# Fitting a helical minibinder to a DUF4361 protein

How do you bind a surface where oily side chains, hydroxyl groups and charges lie side by side? Covering the oily parts pays, but every polar group buried along with them loses its water and needs a new partner. That was the problem posed by our target, a DUF4361 domain-containing protein from Bacteroides.

Here was the target: MNINKILYPILLLLVVLSSCDYESPLDKEQYKKTLYLIGASSNLVTKELAYSSEVQEGFITVGVSGSLLIDGNVDVTLESHNSVIDWYNKKFKFLATDIKYQGLATSAFEVPSYTTTLKAGETYARVPFKVKTEGLECDSLYAITFKIASSSAGYEINQKDSALIVSFNLVNKYSGNYIFKALRHELDSNDEIVASTSITIVRTLKATEENAVRFYNEQQAETTANIKKHAVVLKVDAGNNVTISAWEDFDLIDGTCTYNQNSKVFNVDYKYTADGKTYQMVGTFTYQDEDAGSN

And here was the starting binder, with 76 residues and two helices: VLEQIELGLQDIDRQLERRDQRDYNAAARAFRSRDGDDDDAFADARDFARNRRRNQQAMMAVRRLKQLVEKLKEQQ

Predicted structure:
Amino acid sequence: MNINKILYPILLLLVVLSSCDYESPLDKEQYKKTLYLIGASSNLVTKELAYSSEVQEGFITVGVSGSLLIDGNVDVTLESHNSVIDWYNKKFKFLATDIKYQGLATSAFEVPSYTTTLKAGETYARVPFKVKTEGLECDSLYAITFKIASSSAGYEINQKDSALIVSFNLVNKYSGNYIFKALRHELDSNDEIVASTSITIVRTLKATEENAVRFYNEQQAETTANIKKHAVVLKVDAGNNVTISAWEDFDLIDGTCTYNQNSKVFNVDYKYTADGKTYQMVGTFTYQDEDAGSN
Amino acid sequence: VLEQIELGLQDIDRQLERRDQRDYNAAARAFRSRDGDDDDAFADARDFARNRRRNQQAMMAVRRLKQLVEKLKEQQ
Repeated sequence: MNINKILYPILLLLVVLSSCDYESPLDKEQYKKTLYLIGASSNLVTKELAYSSEVQEGFITVGVSGSLLIDGNVDVTLESHNSVIDWYNKKFKFLATDIKYQGLATSAFEVPSYTTTLKAGETYARVPFKVKTEGLECDSLYAITFKIASSSAGYEINQKDSALIVSFNLVNKYSGNYIFKALRHELDSNDEIVASTSITIVRTLKATEENAVRFYNEQQAETTANIKKHAVVLKVDAGNNVTISAWEDFDLIDGTCTYNQNSKVFNVDYKYTADGKTYQMVGTFTYQDEDAGSN
Repeated sequence: VLEQIELGLQDIDRQLERRDQRDYNAAARAFRSRDGDDDDAFADARDFARNRRRNQQAMMAVRRLKQLVEKLKEQQ
């Protein structure tokens, strides 16, 4: 296999990330009033919602274009448009291991009003929604949809920017990206260390319920193929005590974990088997600030 | 080598998704009605859409590279 053939596409990717220049319909000068949904030009947006027994709230935003502000109130009516989810999946979820988006059951969400008012002198209006997150599967991708159907002023609807998929990233207060620093010890039959490996990697602690997170063991790729046998759960109780357990088929022997809520640090010490060998992982998850990831 | 490339692509993917979510949330909060004859709001929406489209193109490129890596691993 020629390494240069692999490296060249990766180098092109780095150039694209730094120099991508693409015009959207919103880059053009617009003199007449047109309606659009913020985020619809990219088809899908993701909102964070908490795993909770309490209903979670969010909104989307309708915009009106043009050089002059509107001089009277305009009612904008939206509708659901779930067929766009199938189109999106076919176009963008092409990896064999991709989990496809599915429409959230109508029993799990509410849009109190599909009509919102753009007030005179304003350019944006919000459409609120509510979601029941308790009991949703952490490995499913749920979405709701909105499409602009009409307005009281008969404004033109920007067809390219009129439909939006809203996907949900289910989180809790322990979930997020962490820097994992650890020593992995290989143990012999007498529990004596025979080899050690230093690990430093960014890990996603994925919310599985209101007070639990799941992470991939070691340096396993965070893919669907690795979930069943390579994932570990940390659950935090009301007293701030942490239990560690296996996700499904991970061969966990035992372990301990502590959590410092002020520093957002988990300390883990757990033993497991893999490939006929026994290991002890001793390490620290340190929460990665979102600002650090952007720089 | 392929495994290291895979981990690197995953890290880039994670960074791009965080940026996309952060930019959308910031834009949704920042877009407000404006007084008078002011077209800055439309220009801001246009800039936001351009930046988001660039980010989505980068995310798509990363996914294509992931697919290539999977095919190369199958050939070994």

All the structures and binding changes I'll describe were computed, with none measured at the bench. A script chose the mutations, applying each set to the best design so far, which I'll call the parent. The first parent had no reliable placement on the target.

## 1. S33R and R46Y

For S33R with R46Y, the model expected binding to fall. The first helix gained a positive charge, and the second traded one for an aromatic ring. Neither design docked convincingly, so contacts offered no explanation. The parent stayed.

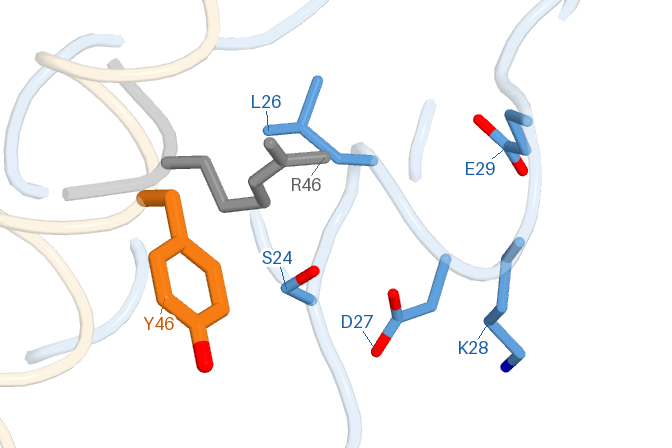
R46Y, with the old side chain gray, the new one orange, and target Ser24, Leu26, Asp27, Lys28 and Glu29 blue. Here and below, any dashes link polar atoms that lie close in one sampled model; the text counts only contacts that most of the models share.

## 2. Y24E, R52M and M60L

When Y24E, R52M and M60L were applied, association with the target was predicted to weaken. A first-helix ring became an acid, while the second helix lost a charge and gained a branched side chain. The placement remained uncertain, leaving no single mutation to blame, and the set was dropped.

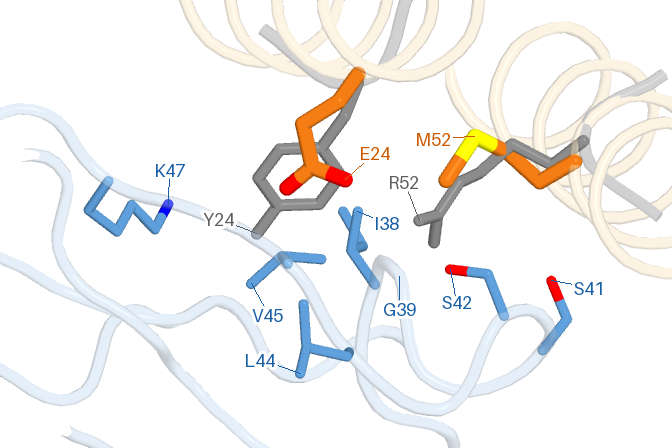
Y24E and R52M, with target Ile38, Gly39, Ser42 and Val45.

## 3. R14K, F42T and R63H

The variant with R14K, F42T and R63H was classed as lowering predicted affinity. Each helix gave up an arginine, and the second also lost a phenylalanine. There was no trustworthy interface to interpret, and the parent stood.

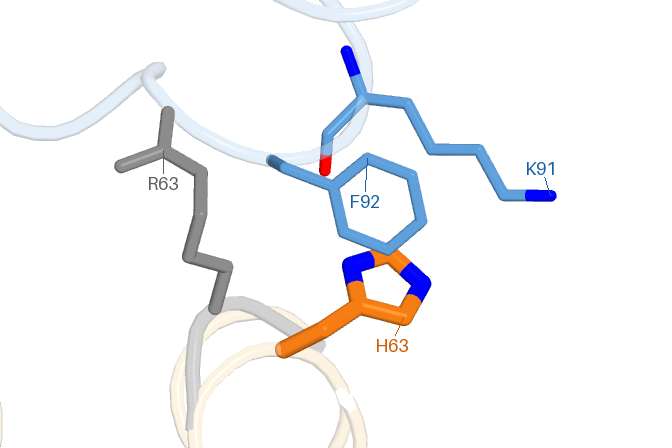
R63H, with the old binder laid onto the new pose beside target Lys91 and Phe92.

## 4. F48K, L65P and Q75N

Once F48K, L65P and Q75N were made, the binder was expected to grip more loosely than the parent. All lay in the second helix. Proline lacks the backbone hydrogen that helices rely on, but without a settled complex that explanation remained a guess. None was kept.

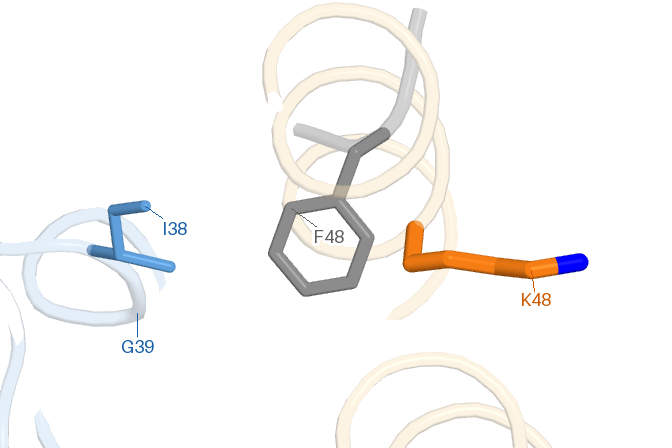
F48K, with target Ile38 and Gly39.

## 5. D38A and Q67K

The binder with D38A and Q67K was predicted to bind more avidly than the parent, and replaced it. Now we had an interface to look at. At one end of the second helix, Ala38 nestled against target Ser67, Leu68 and Leu69. Toward the other, Lys67 lay against target Phe94 and Leu95.

Alanine plausibly suited the leucines better than an acid, and lysine's hydrocarbon stem can cover oily groups. Either mutation, or both, could have been responsible.

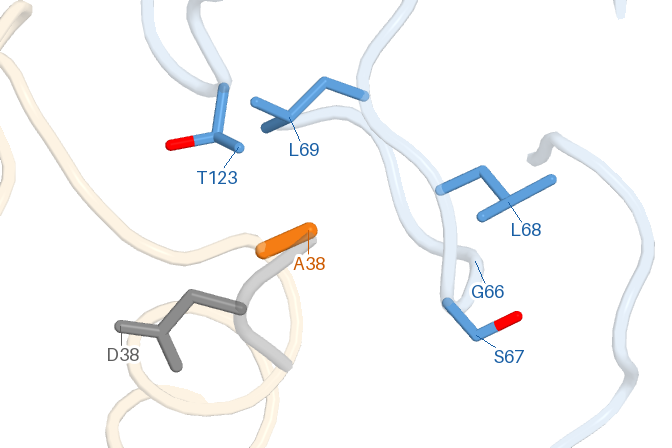
D38A, with target Gly66, Ser67, Leu68, Leu69 and Thr123.

## 6. R50Y, V62F and L65V

For R50Y, V62F and L65V, the model expected binding to fall sharply. None of these second-helix positions had touched the target consistently, yet the binder lost its defined placement. Perhaps the added rings, or valine's poor fit to helices, disturbed its own fold. The set was discarded.

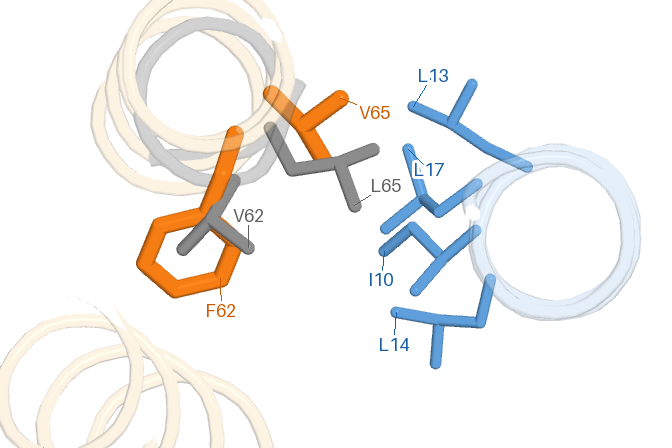
L65V and V62F, with the variant laid onto the earlier design's pose and target Ile10, Leu13, Leu14 and Leu17 drawn.

## 7. R52M

When R52M was applied alone, the predicted hold on the target strengthened greatly. In the second helix, Arg52 had hydrogen-bonded to target Ser42 and the backbone of target Leu44. Methionine surrendered those bonds but still rested on Ser42. Meanwhile, binder Tyr24 reached target Gly39, and target Ser41 gained packing from binder Arg53 and a hydrogen bond from the backbone of binder Ala49.

My reading is that a smaller, neutral side chain let its neighbors settle closer. This variant became the parent.

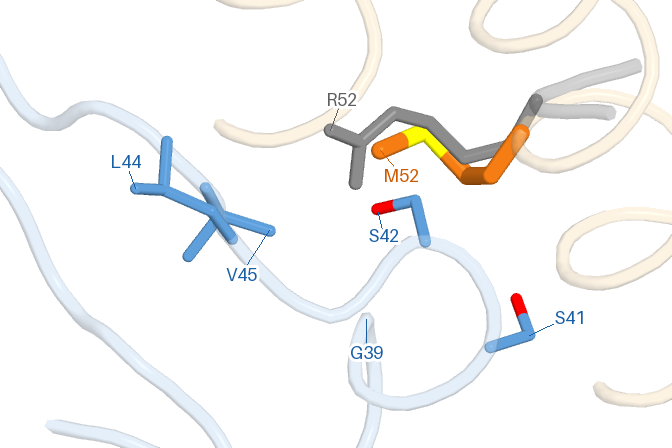
R52M, with target Gly39, Ser41, Ser42, Leu44 and Val45.

## 8. D20R and A28L

The variant with D20R and A28L was classed as enhancing predicted affinity. On the first helix, Asp20 had only grazed target Leu44, whereas the longer arginine lay against it and hydrogen-bonded to target Tyr88. Binder Leu28 kept alanine's contact with target Phe59, though a backbone hydrogen bond to target Arg126 disappeared. Longer reach and more oily surface may both have helped, and both mutations went forward.

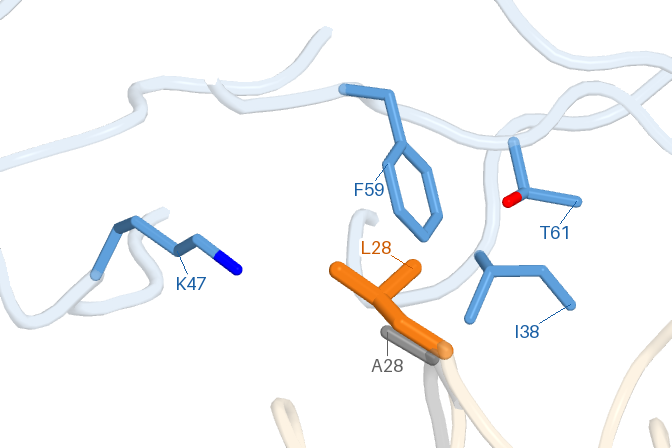
A28L, with target Ile38, Lys47, Phe59 and Thr61.

## 9. R14E

Once R14E was made, the modelled grip was far looser than the parent's. Arg14, on the first helix, had formed a salt bridge with target Glu222, but glutamate found no lasting partner. The binder shifted, losing packing against target Ala221, Gly39 and Leu68. Turning attraction into repulsion probably released an anchor, and arginine stayed.

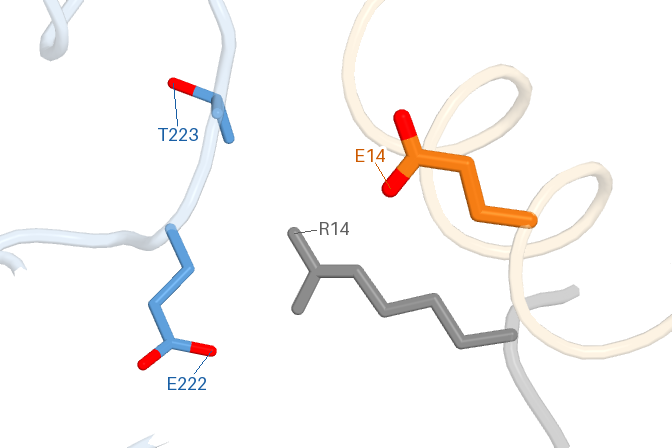
R14E, with target Glu222 and Thr223.

## 10. L7I and Q21D

The binder with L7I and Q21D was expected to bind less avidly than the parent. In the first helix, Ile7 lost leucine's contact with target Ala221. Asp21 still touched target Thr46 and now bonded to its backbone, but gave up glutamine's hydrogen bonds to target Glu48 and Asn169. Farther away, binder Phe42 left target Tyr36. The cost could not be assigned to either mutation, and the pair was dropped.

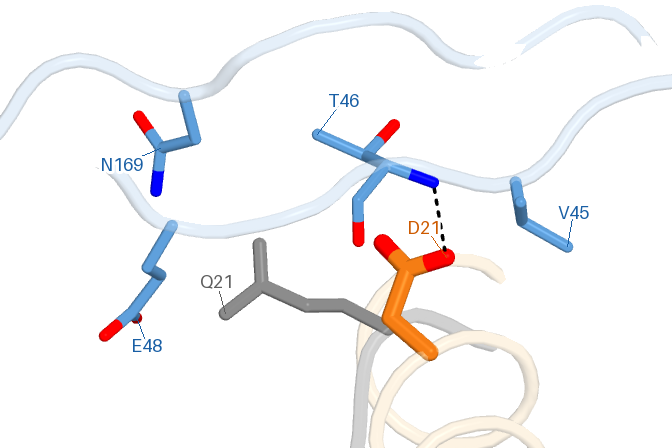
Q21D, with target Val45, Thr46, Glu48 and Asn169.

## 11. Y24F, Q56S and R63M

For Y24F, Q56S and R63M, the model expected binding to drop steeply. The first-helix ring, now without its hydroxyl, left target Ile38 and Gly39 for Lys47. In the second helix, the short Ser56 lost glutamine's hydrogen bonds to target Ser42 and Asn43. Met63 touched target Phe92 but lost arginine's bond to that backbone and its salt bridge with target Asp98.

The binder moved, perhaps because so many directional contacts went together. The parent was retained.

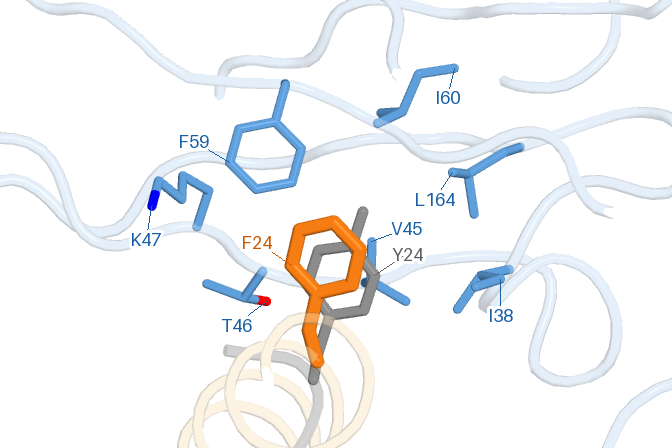
Y24F, with target Ile38, Val45, Lys47 and Phe59.

## 12. R18M and Q21R

When R18M and Q21R were applied, the computed association weakened greatly. On the first helix, Met18 touched target Asn169 but could not replace arginine's hydrogen bond to target Asn177 or salt bridge with target Glu290. Binder Arg21 did pair with target Glu48, yet the pose shifted and binder Phe42 lost packing. A new salt bridge apparently was not enough, and neither mutation was kept.

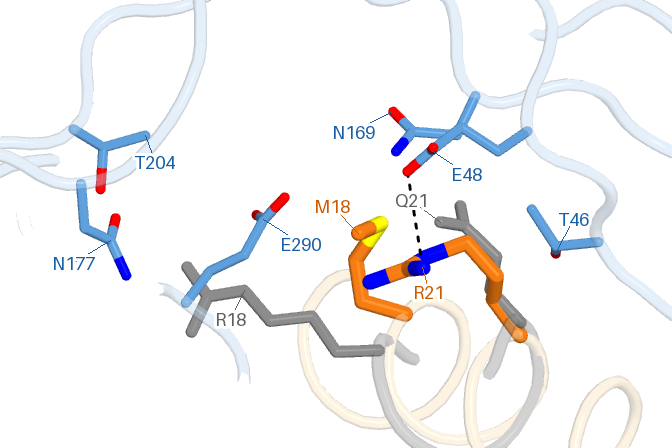
Q21R and R18M, with target Thr46, Glu48, Asn169, Asn177 and Glu290.

## 13. G36N

Variant G36N was classed as roughly preserving predicted affinity. In the binder's connecting loop, glycine had brushed target Leu69 and Gly121, and asparagine merely brushed Leu69. Little seemed to be at stake there, and the parent stayed.

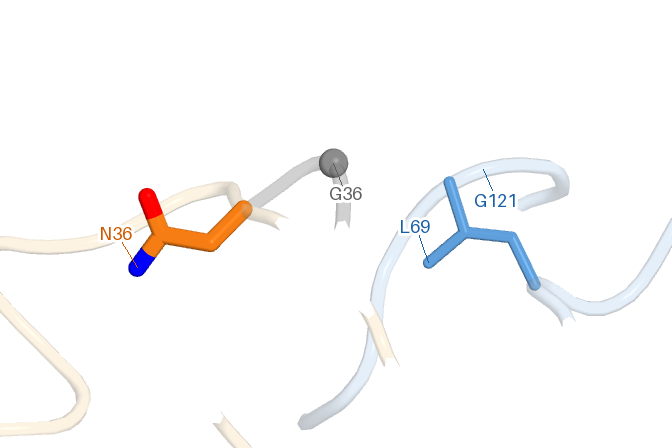
G36N, with target Leu69 and Gly121.

## 14. S33W and A45F

Once S33W and A45F were made, the binder was predicted to grip much more loosely. Trp33, on the first helix, leaned on target Tyr124, which serine had scarcely reached. On the second, Phe45 lost alanine's contact with target Tyr36. The binder shifted, breaking its Arg14 salt bridge. I suspect there was too little room for the added bulk. Both mutations were discarded.

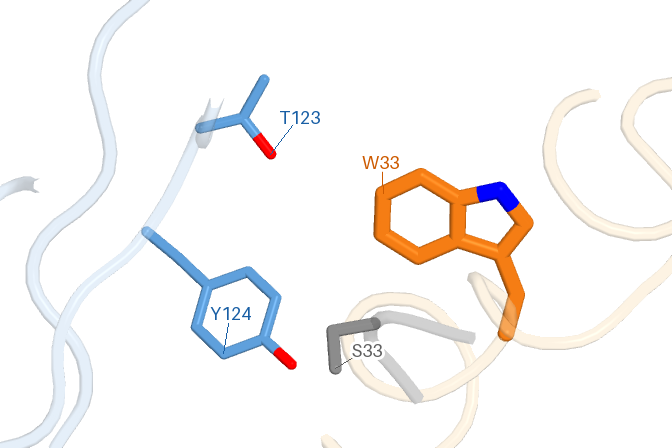
S33W, with the old binder laid onto the new pose beside target Thr123 and Tyr124.

## 15. Q21D, F31L and M60L

The binder with Q21D, F31L and M60L was expected to bind more avidly than the parent, and was kept. Asp21 again bonded to the backbone of target Thr46. Leu31, also on the first helix, preserved contact with target Ile38 and Tyr124, while its neighbor Leu28 newly reached Ile38. On the second helix, Leu60 held target Phe92 but released Lys91 and Phe94. Binder Arg20 switched its hydrogen bond from target Tyr88 to Thr46, and binder Arg63 lost its salt bridge.

The smaller Leu31 may have allowed closer seating, but no variant isolated it. Notice that Q21D and M60L had each appeared in a losing set, so a set's outcome need not hold for its members.

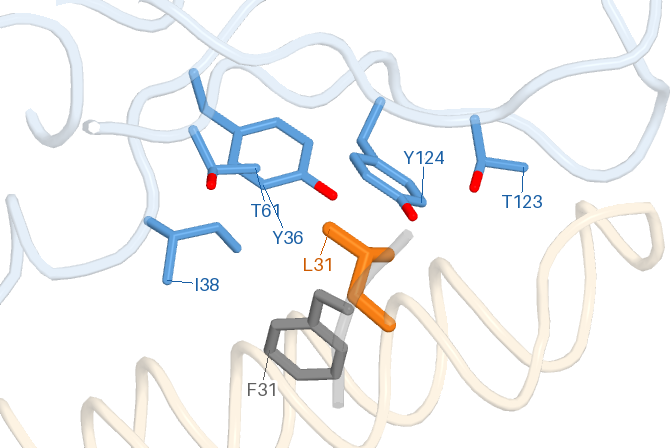
F31L, with target Tyr36, Ile38, Thr61, Thr123 and Tyr124.

## What this target wanted

The best design carried D20R, Q21D, A28L, F31L, D38A, R52M, M60L and Q67K, and its predicted binding far exceeded that of the start.

Here was its sequence: VLEQIELGLQDIDRQLERRRDRDYNAALRALRSRDGDADDAFADARDFARNMRRNQQAMLAVRRLKKLVEKLKEQQ

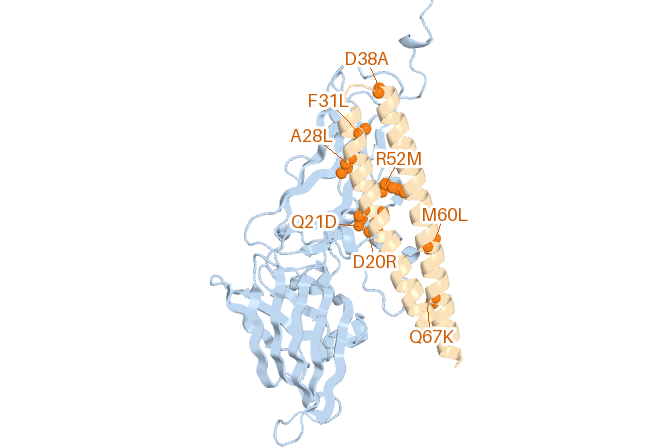
The final complex, with the target pale blue, the binder pale orange, and side chains that differ from the start as orange spheres.

Along the binder's first helix, the predictions favored Tyr24, Leu28 and Leu31 as a hydrophobic cover for target Ile38. They also favored a positive residue at 14 facing target Glu222, whose backbone it bonded in the final design, and hydrogen-bonding side chains at 20 and 21 beside target Thr46.

Along the second helix, the clearest preference was for neutral methionine over arginine at 52, against target Gly39 and Ser42. With evidence only from combined mutations, the predictions also favored small residues at 38 and 45, long hydrogen-bond donors at 56 and 63, and Leu60 and Lys67 over target Phe92, Phe94 and Leu95.

They argued against reversing the charge at 14 and, more tentatively, against stripping the polar contacts at 18, 56 and 63, putting proline in a helix, or adding large rings where a small side chain already fitted.